# Swapping side chains on a nanobody against a plasmid stabilization protein

The target is a bacterial plasmid stabilization protein. Its binding site spans several strands, neighboring loops and a bit of helix. All structures and binding effects here are computed; none are measured.

Target: MSKNYVLDMTNKAFKYLESLENKQCKQVAIKMLSLLRNPYPNDSELLRGHSRYRRVDIGEYRIIYVVEDNVIQILAIGPRNDDAVYKRFL

Starting nanobody: QVQLQESGGGLVQAGGSLRLSCVASGRDLSDHVMVWFRQAPGKERKFVAAIFETNTDYAESVKGRFTISRDNAKNTVHLQMNSLKPEDTAVYYCHSKNIFSDEEYWGKGTQVTVSS

Here is the predicted structure of the unmutated complex.
Amino acid sequence: MSKNYVLDMTNKAFKYLESLENKQCKQVAIKMLSLLRNPYPNDSELLRGHSRYRRVDIGEYRIIYVVEDNVIQILAIGPRNDDAVYKRFL
Amino acid sequence: QVQLQESGGGLVQAGGSLRLSCVASGRDLSDHVMVWFRQAPGKERKFVAAIFETNTDYAESVKGRFTISRDNAKNTVHLQMNSLKPEDTAVYYCHSKNIFSDEEYWGKGTQVTVSS
């Protein structure tokens, strides 16, 4: 049986989403809402292997969230920043 | 340069309490998950507790006994350890992981020894 998930989000995450241009805001919002159908999609990863904090990416953005029972809590939204890529480019 | 400095370790009898602190210097780490790990002799480093903003997470073995907390104004994370058991004996490490990048830092650790 699929669970009935609910979504909660921090004020900071909401403000970041609000600050995005329309296209990016829509892309990030849809990705975030897709977690209601499946909070553990194939592209979800644990933050470095030892907590229940998870990330999913969409374009150049990252969504950080946690699933507690049936609540999907969006903790932060921000730009993807892969230092390994930048180190090689420099 | 970012440095994490743990303190508050020591020797305590079973059933006792200790409060660990981790002070960060060099930059604001408010966009990091702050984590306590511990490592017993000859064992792998294991997760204890994590905090991001007001959200906390705990290893099952410490739930109800340990409390992680964070004071961003002082750039400090605490681990209140109550009802200590000999199996809690380990070096406790403070860890900082940026939520958006590969940036991370480790402290040097503080020894906690719980005698029976």

Numbering runs sequentially along each chain, without an antibody scheme. Swaps are always in the binder, where positions 51 to 57 lie in the CDR2 loop and 99 to 103 in CDR3.

## E to I at position 53, D to G at position 57

Which binds more strongly, this variant or the starting design? The start, by a wide predicted margin. Binder E53 and D57 form salt bridges with target K12 and R52, which neither replacement can do. The variant finds no reliable pose.

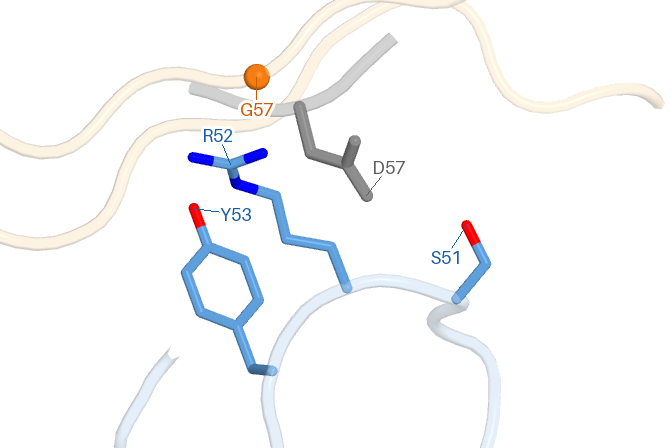
D to G at position 57 near target S51, R52 and Y53, with the old side chain gray, the new orange and the target blue. Here and below, any dashes link polar atoms that lie close in one sampled model; a bond that most other predictions lack is treated as absent in the text.

## N to I at position 55, D to H at position 102

Is binding better now? No, it is predicted to be worse, with an uncertain pose. Histidine removes a negative charge near target D82, but isoleucine cannot make binder N55's side-chain hydrogen bonds to target Y53 and Q73.

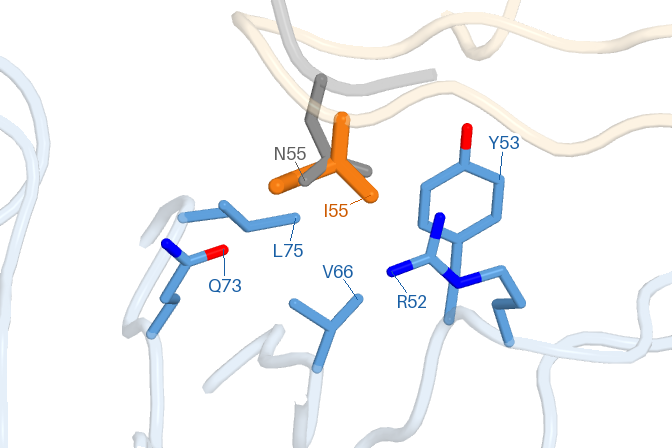
N to I at position 55 near target Y53, Q73 and L75.

## F to H at position 52, F to L at position 100

Would these swaps disrupt binding? Yes, severely, in the prediction. Binder F52 rests against target Y53, L75 and A76, and F100 against target R62, I77 and G78. Smaller replacements may cover these patches poorly, though no dependable pose emerges.

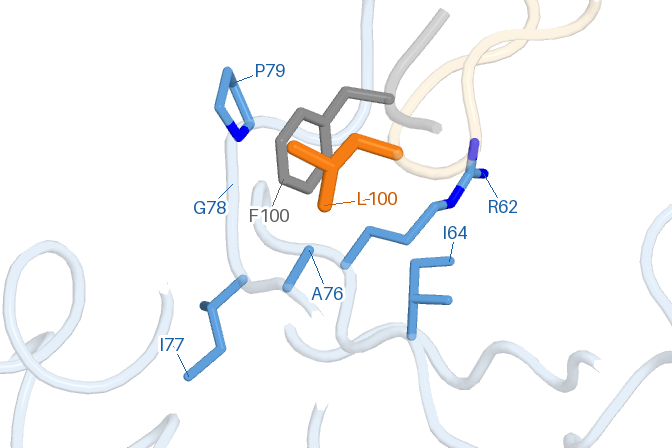
F to L at position 100 near target R62, I77 and G78.

## N to G at position 55, F to Y at position 100

Does this pair improve recognition? No, predicted recognition worsens sharply, and placement is uncertain. Glycine gives up the side chain touching target Y53, Q73 and L75, while tyrosine adds a hydroxyl that may not fit.

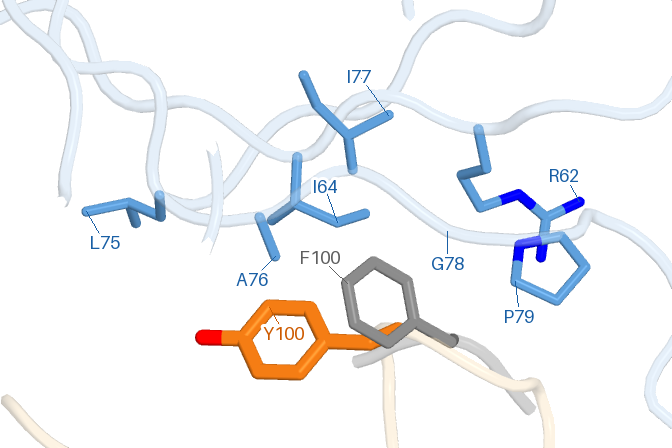
F to Y at position 100 near target R62, I77 and G78.

## F to Y at position 52, T to N at position 56

Which way does affinity shift? Neither way; it is expected to hold, and the starting design stays. Tyrosine keeps the contacts with target Y53, L75 and A76. Binder N56 merely grazes target Y53, so threonine's backbone hydrogen bond to target R52 looks dispensable.

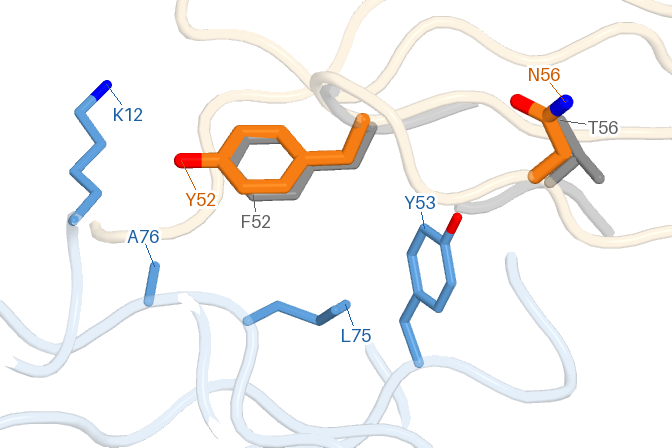
F to Y at position 52 and T to N at position 56 near target Y53, L75 and A76.

## F to W at position 52, N to D at position 55

Which is stronger, this variant or the best design so far? The latter, as modelled. Tryptophan may crowd target Y53 and L75, and aspartate puts charge beside that leucine, but the pose is too uncertain to tell.

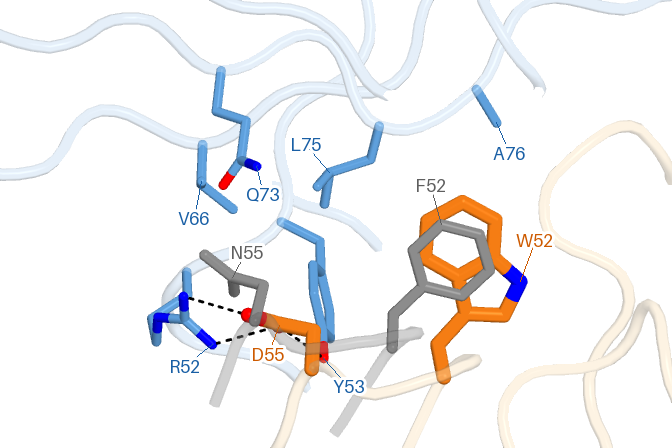
F to W at position 52 and N to D at position 55 near target Y53 and L75.

## F to Y at position 52, F to S at position 100

Is binding better after these swaps? No, it is predicted to be far worse, without a settled pose. Tyrosine was tolerated earlier, so suspicion falls on serine, which cannot replace the ring against target R62, I77 and G78.

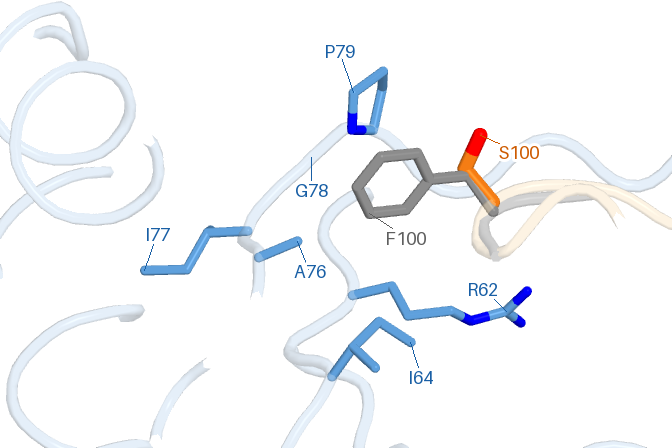
F to S at position 100, laid onto the earlier design's pose, near target R62, I77 and G78.

## N to L at position 55, F to N at position 100

Would this combination disrupt binding? Yes, the computed loss is large, and placement is unreliable. Leucine cannot hydrogen-bond to target Q73 through its side chain, and asparagine trades a broad nonpolar ring for a small polar group.

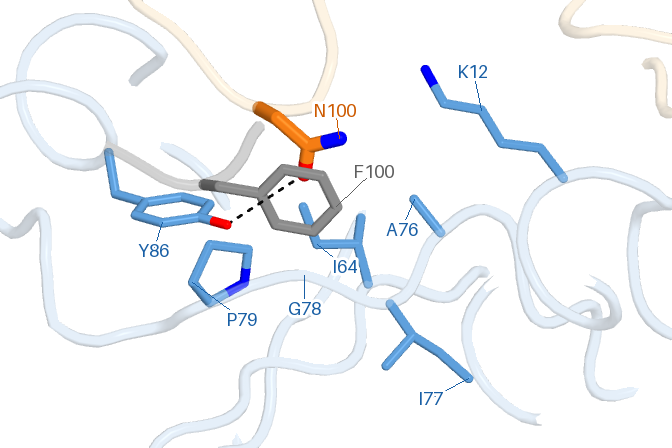
F to N at position 100 near target I64, I77 and G78.

## T to R at position 54, N to A at position 55

Do these swaps improve recognition? Yes, predicted recognition improves, and both carry forward. Binder T54 had no lasting contact, whereas arginine reaches target D8 with a salt bridge and Q73 with a hydrogen bond. Alanine keeps the backbone bond to target Y53 and nestles against V66 and L75, so asparagine's polar group is not indispensable. Binder D31 also gains a salt bridge with target K12.

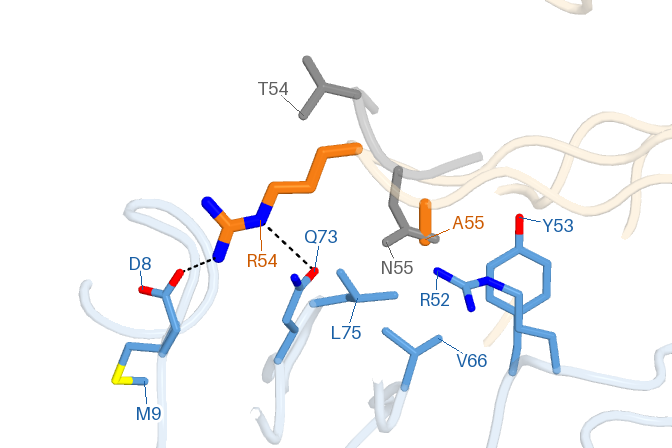
T to R at position 54 and N to A at position 55 near target D8, Q73 and L75.

## D to G at position 57, S to H at position 101

Where does affinity move? Steeply downward, by prediction, with no trustworthy pose. Binder D57 now hydrogen-bonds to target S51 and leans on R52, support that glycine likely forfeits. Histidine adds bulk where serine only brushed target N81.

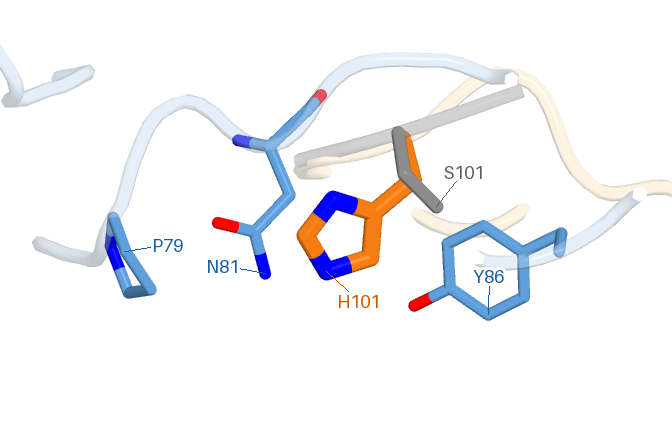
S to H at position 101 near target P79 and N81.

## F to V at position 52, E to D at position 103

Which binds more strongly, this variant or the best design so far? They look equivalent in the prediction, so neither swap is kept. Valine touches only target Y53, giving up L75 and A76, which suggests a ring is optional here. Neither acid at binder position 103 makes steady contact.

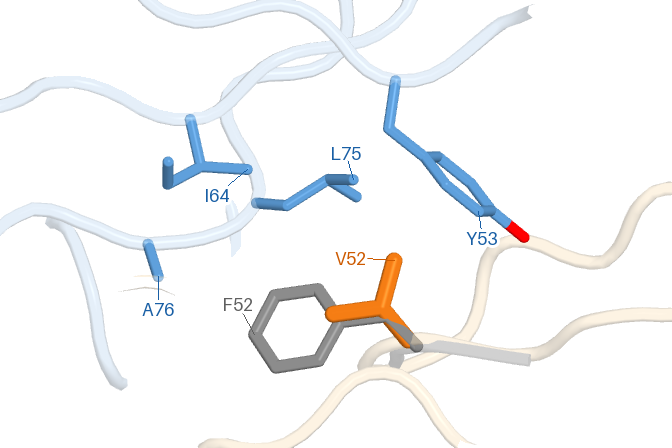
F to V at position 52 near target Y53, L75 and A76.

## I to R at position 51, F to S at position 100

Is binding better here? No, it is computed to be worse. Binder R51 gains a backbone hydrogen bond to target Y53, which isoleucine scarcely touched. Serine keeps the backbone bond to target R62 but loses the ring's packing and the bond to N81, probably the greater cost.

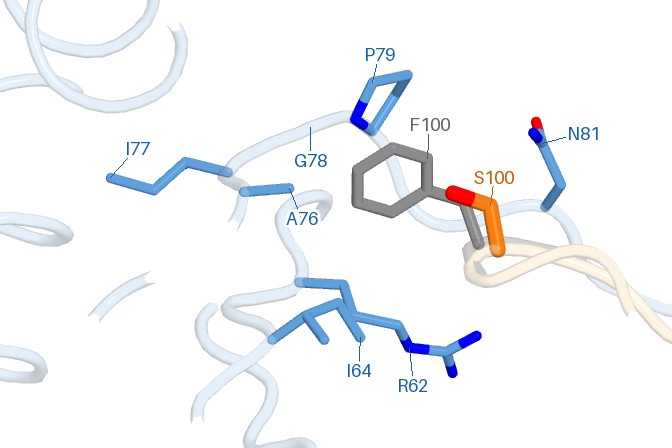
F to S at position 100 near target R62, I77 and N81.

## R to S at position 54, D to M at position 57

Would these swaps disrupt binding? Yes, predicted binding falls heavily, and the pose is unresolved. Serine cannot form a salt bridge with target D8, and methionine is a poor substitute for aspartate's hydrogen bond to target S51.

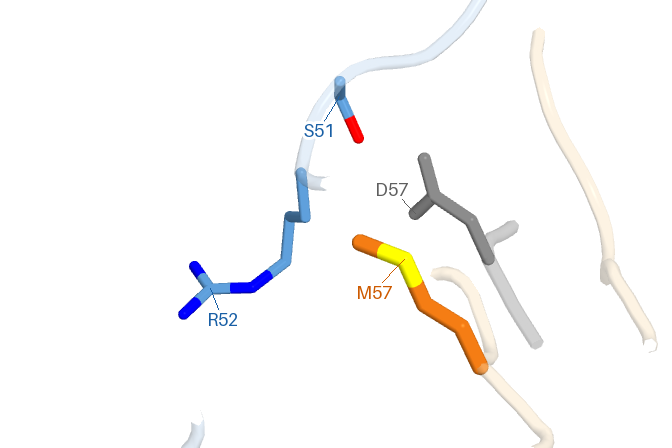
D to M at position 57 near target S51 and R52.

## R to H at position 54, F to D at position 100

Does recognition improve? No, it is modelled as far worse, with no convincing pose. Histidine, shorter and mostly neutral, probably pairs poorly with target D8. Aspartate might attract target R62 but cannot supply the ring's packing.

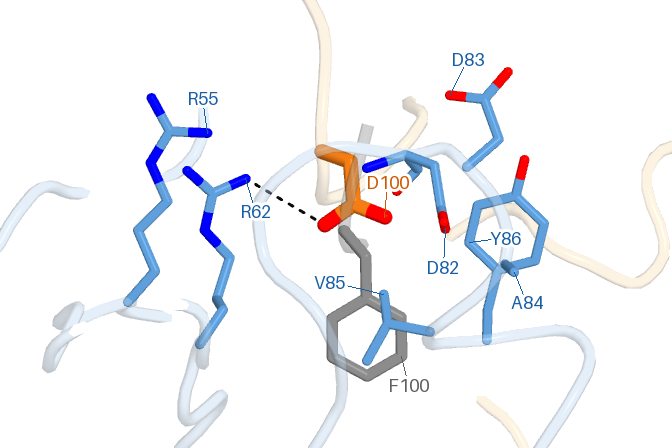
F to D at position 100 near target R55, R62 and D82.

## D to V at position 57, F to V at position 100

In which direction does affinity go? Far down, the prediction says, and placement is doubtful. One valine removes a polar partner for target S51; the other is likely too short to span target R62, I77 and G78.

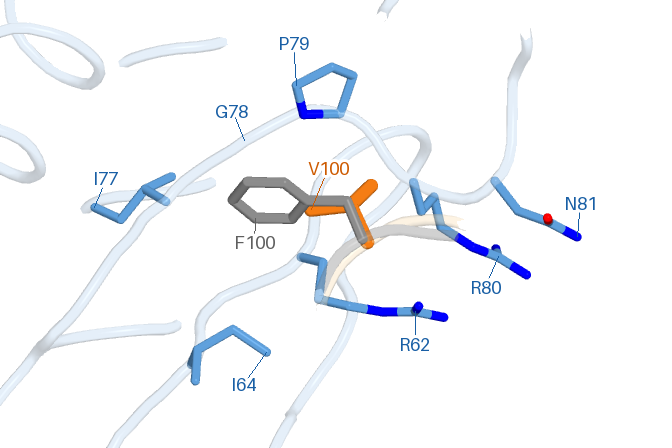
F to V at position 100, laid onto the earlier design's pose, near target R62, I77 and G78.

## F to H at position 52, A to G at position 55

How does this variant rank against the best design so far? Its predicted binding is much weaker, with no clear pose. Both swaps reduce nonpolar surface facing target L75, and glycine may loosen the loop.

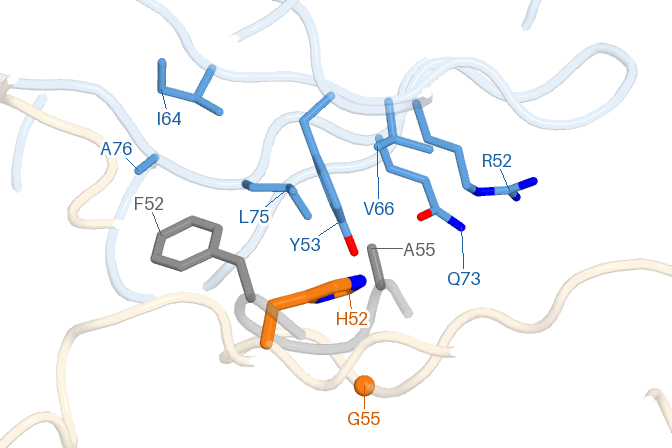
F to H at position 52 and A to G at position 55 near target Y53 and L75.

## D to S at position 57, I to L at position 99

Is binding better after this pair? Yes, far better as predicted, and both carry forward. Isoleucine touched only target I64. Leucine, branching farther from the backbone, adds target L47 and makes backbone hydrogen bonds to target R55 and R62. Serine only skims target S51, R52 and Y53, making leucine the likelier contributor, though neither is tested alone.

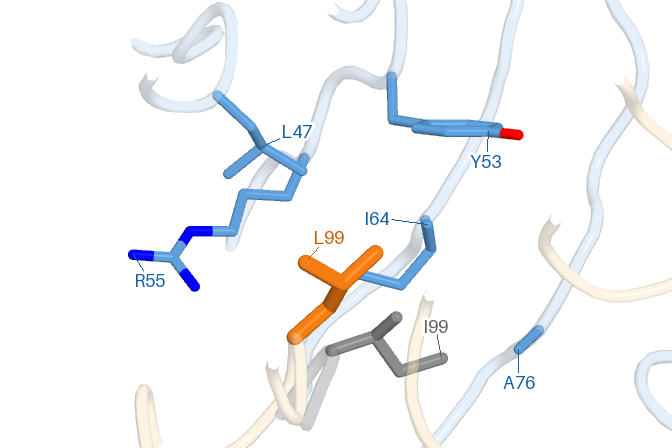
I to L at position 99 near target L47, R55 and I64.

## F to I at position 52, S to D at position 57

Would these swaps disrupt binding? No, they are predicted to enhance it, and both are kept. Isoleucine holds target Y53 and L75 but gives up I64 and A76. The restored aspartate settles against target R52 and Y53. Binder S30 and D31 replace E53 as partners of target K12, suggesting the gain involves a shift in seating.

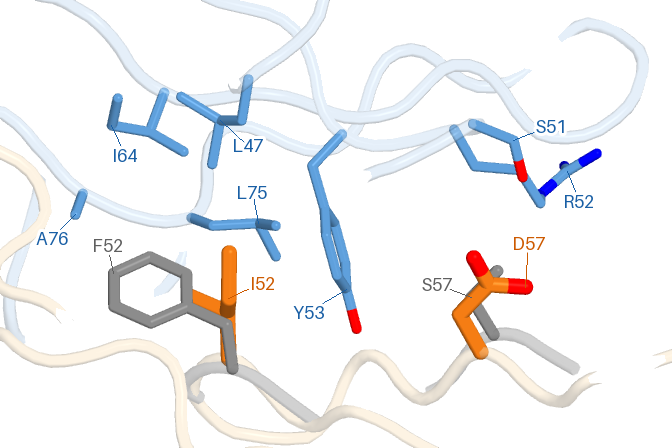
F to I at position 52 and S to D at position 57 near target R52, Y53 and L75.

## L to I at position 99, F to W at position 100

Does this pair improve recognition? No, predicted recognition worsens greatly, and neither swap stays. Isoleucine still touches target I64, and tryptophan covers the same residues as phenylalanine but loses the backbone hydrogen bond with target N81. Some CDR1 and CDR2 contacts also vanish. The larger ring may displace the binder, though these changes only partly explain so large a drop.

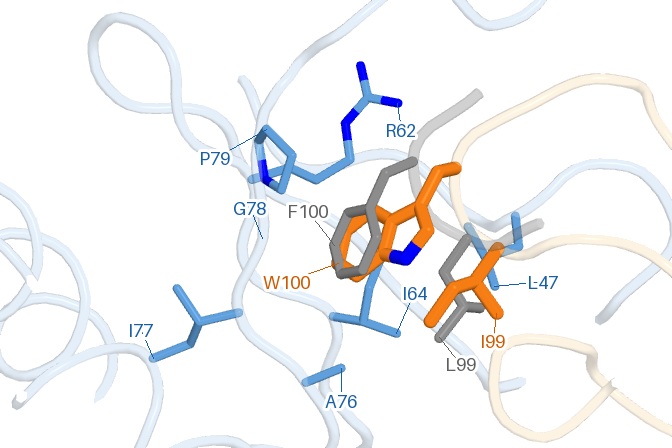
L to I at position 99 and F to W at position 100 near target I64, A76 and I77.

## What this target wants

The best design carries I52, R54, A55 and L99. It has a confidently modelled interface and is predicted to bind far better than the start.

Final nanobody: QVQLQESGGGLVQAGGSLRLSCVASGRDLSDHVMVWFRQAPGKERKFVAAIIERATDYAESVKGRFTISRDNAKNTVHLQMNSLKPEDTAVYYCHSKNLFSDEEYWGKGTQVTVSS

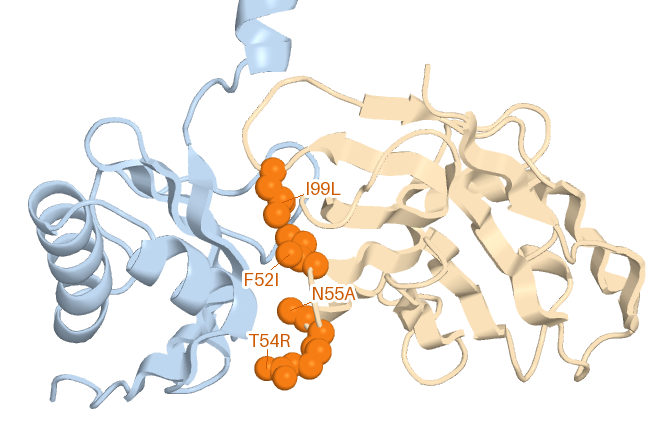
The final complex, target pale blue and binder pale orange, with side chains that differ from the start as orange spheres.

The predictions favor phenylalanine at binder position 100, lying across target R62, I64 and A76 to G78, with its backbone bonded to N81. Every variant replacing it fares worse, although each carries a second swap. Beside it, they favor leucine at 99 against target I64.

In CDR2, they favor a moderately sized hydrophobic residue at 52 and a small alanine at 55, both meeting target Y53 and L75. Binder position 57 suits aspartate or serine near target R52. Arginine at 54 arrives with an improvement, but its salt bridge is absent from the final model, leaving its role uncertain. In CDR1, polar S30 and acidic D31 engage target K12.

On this paired evidence, the predictions argue against replacing binder F100, and against histidine or tryptophan at 52, glycine or bulky hydrophobic residues at 55, and glycine or nonpolar residues at 57.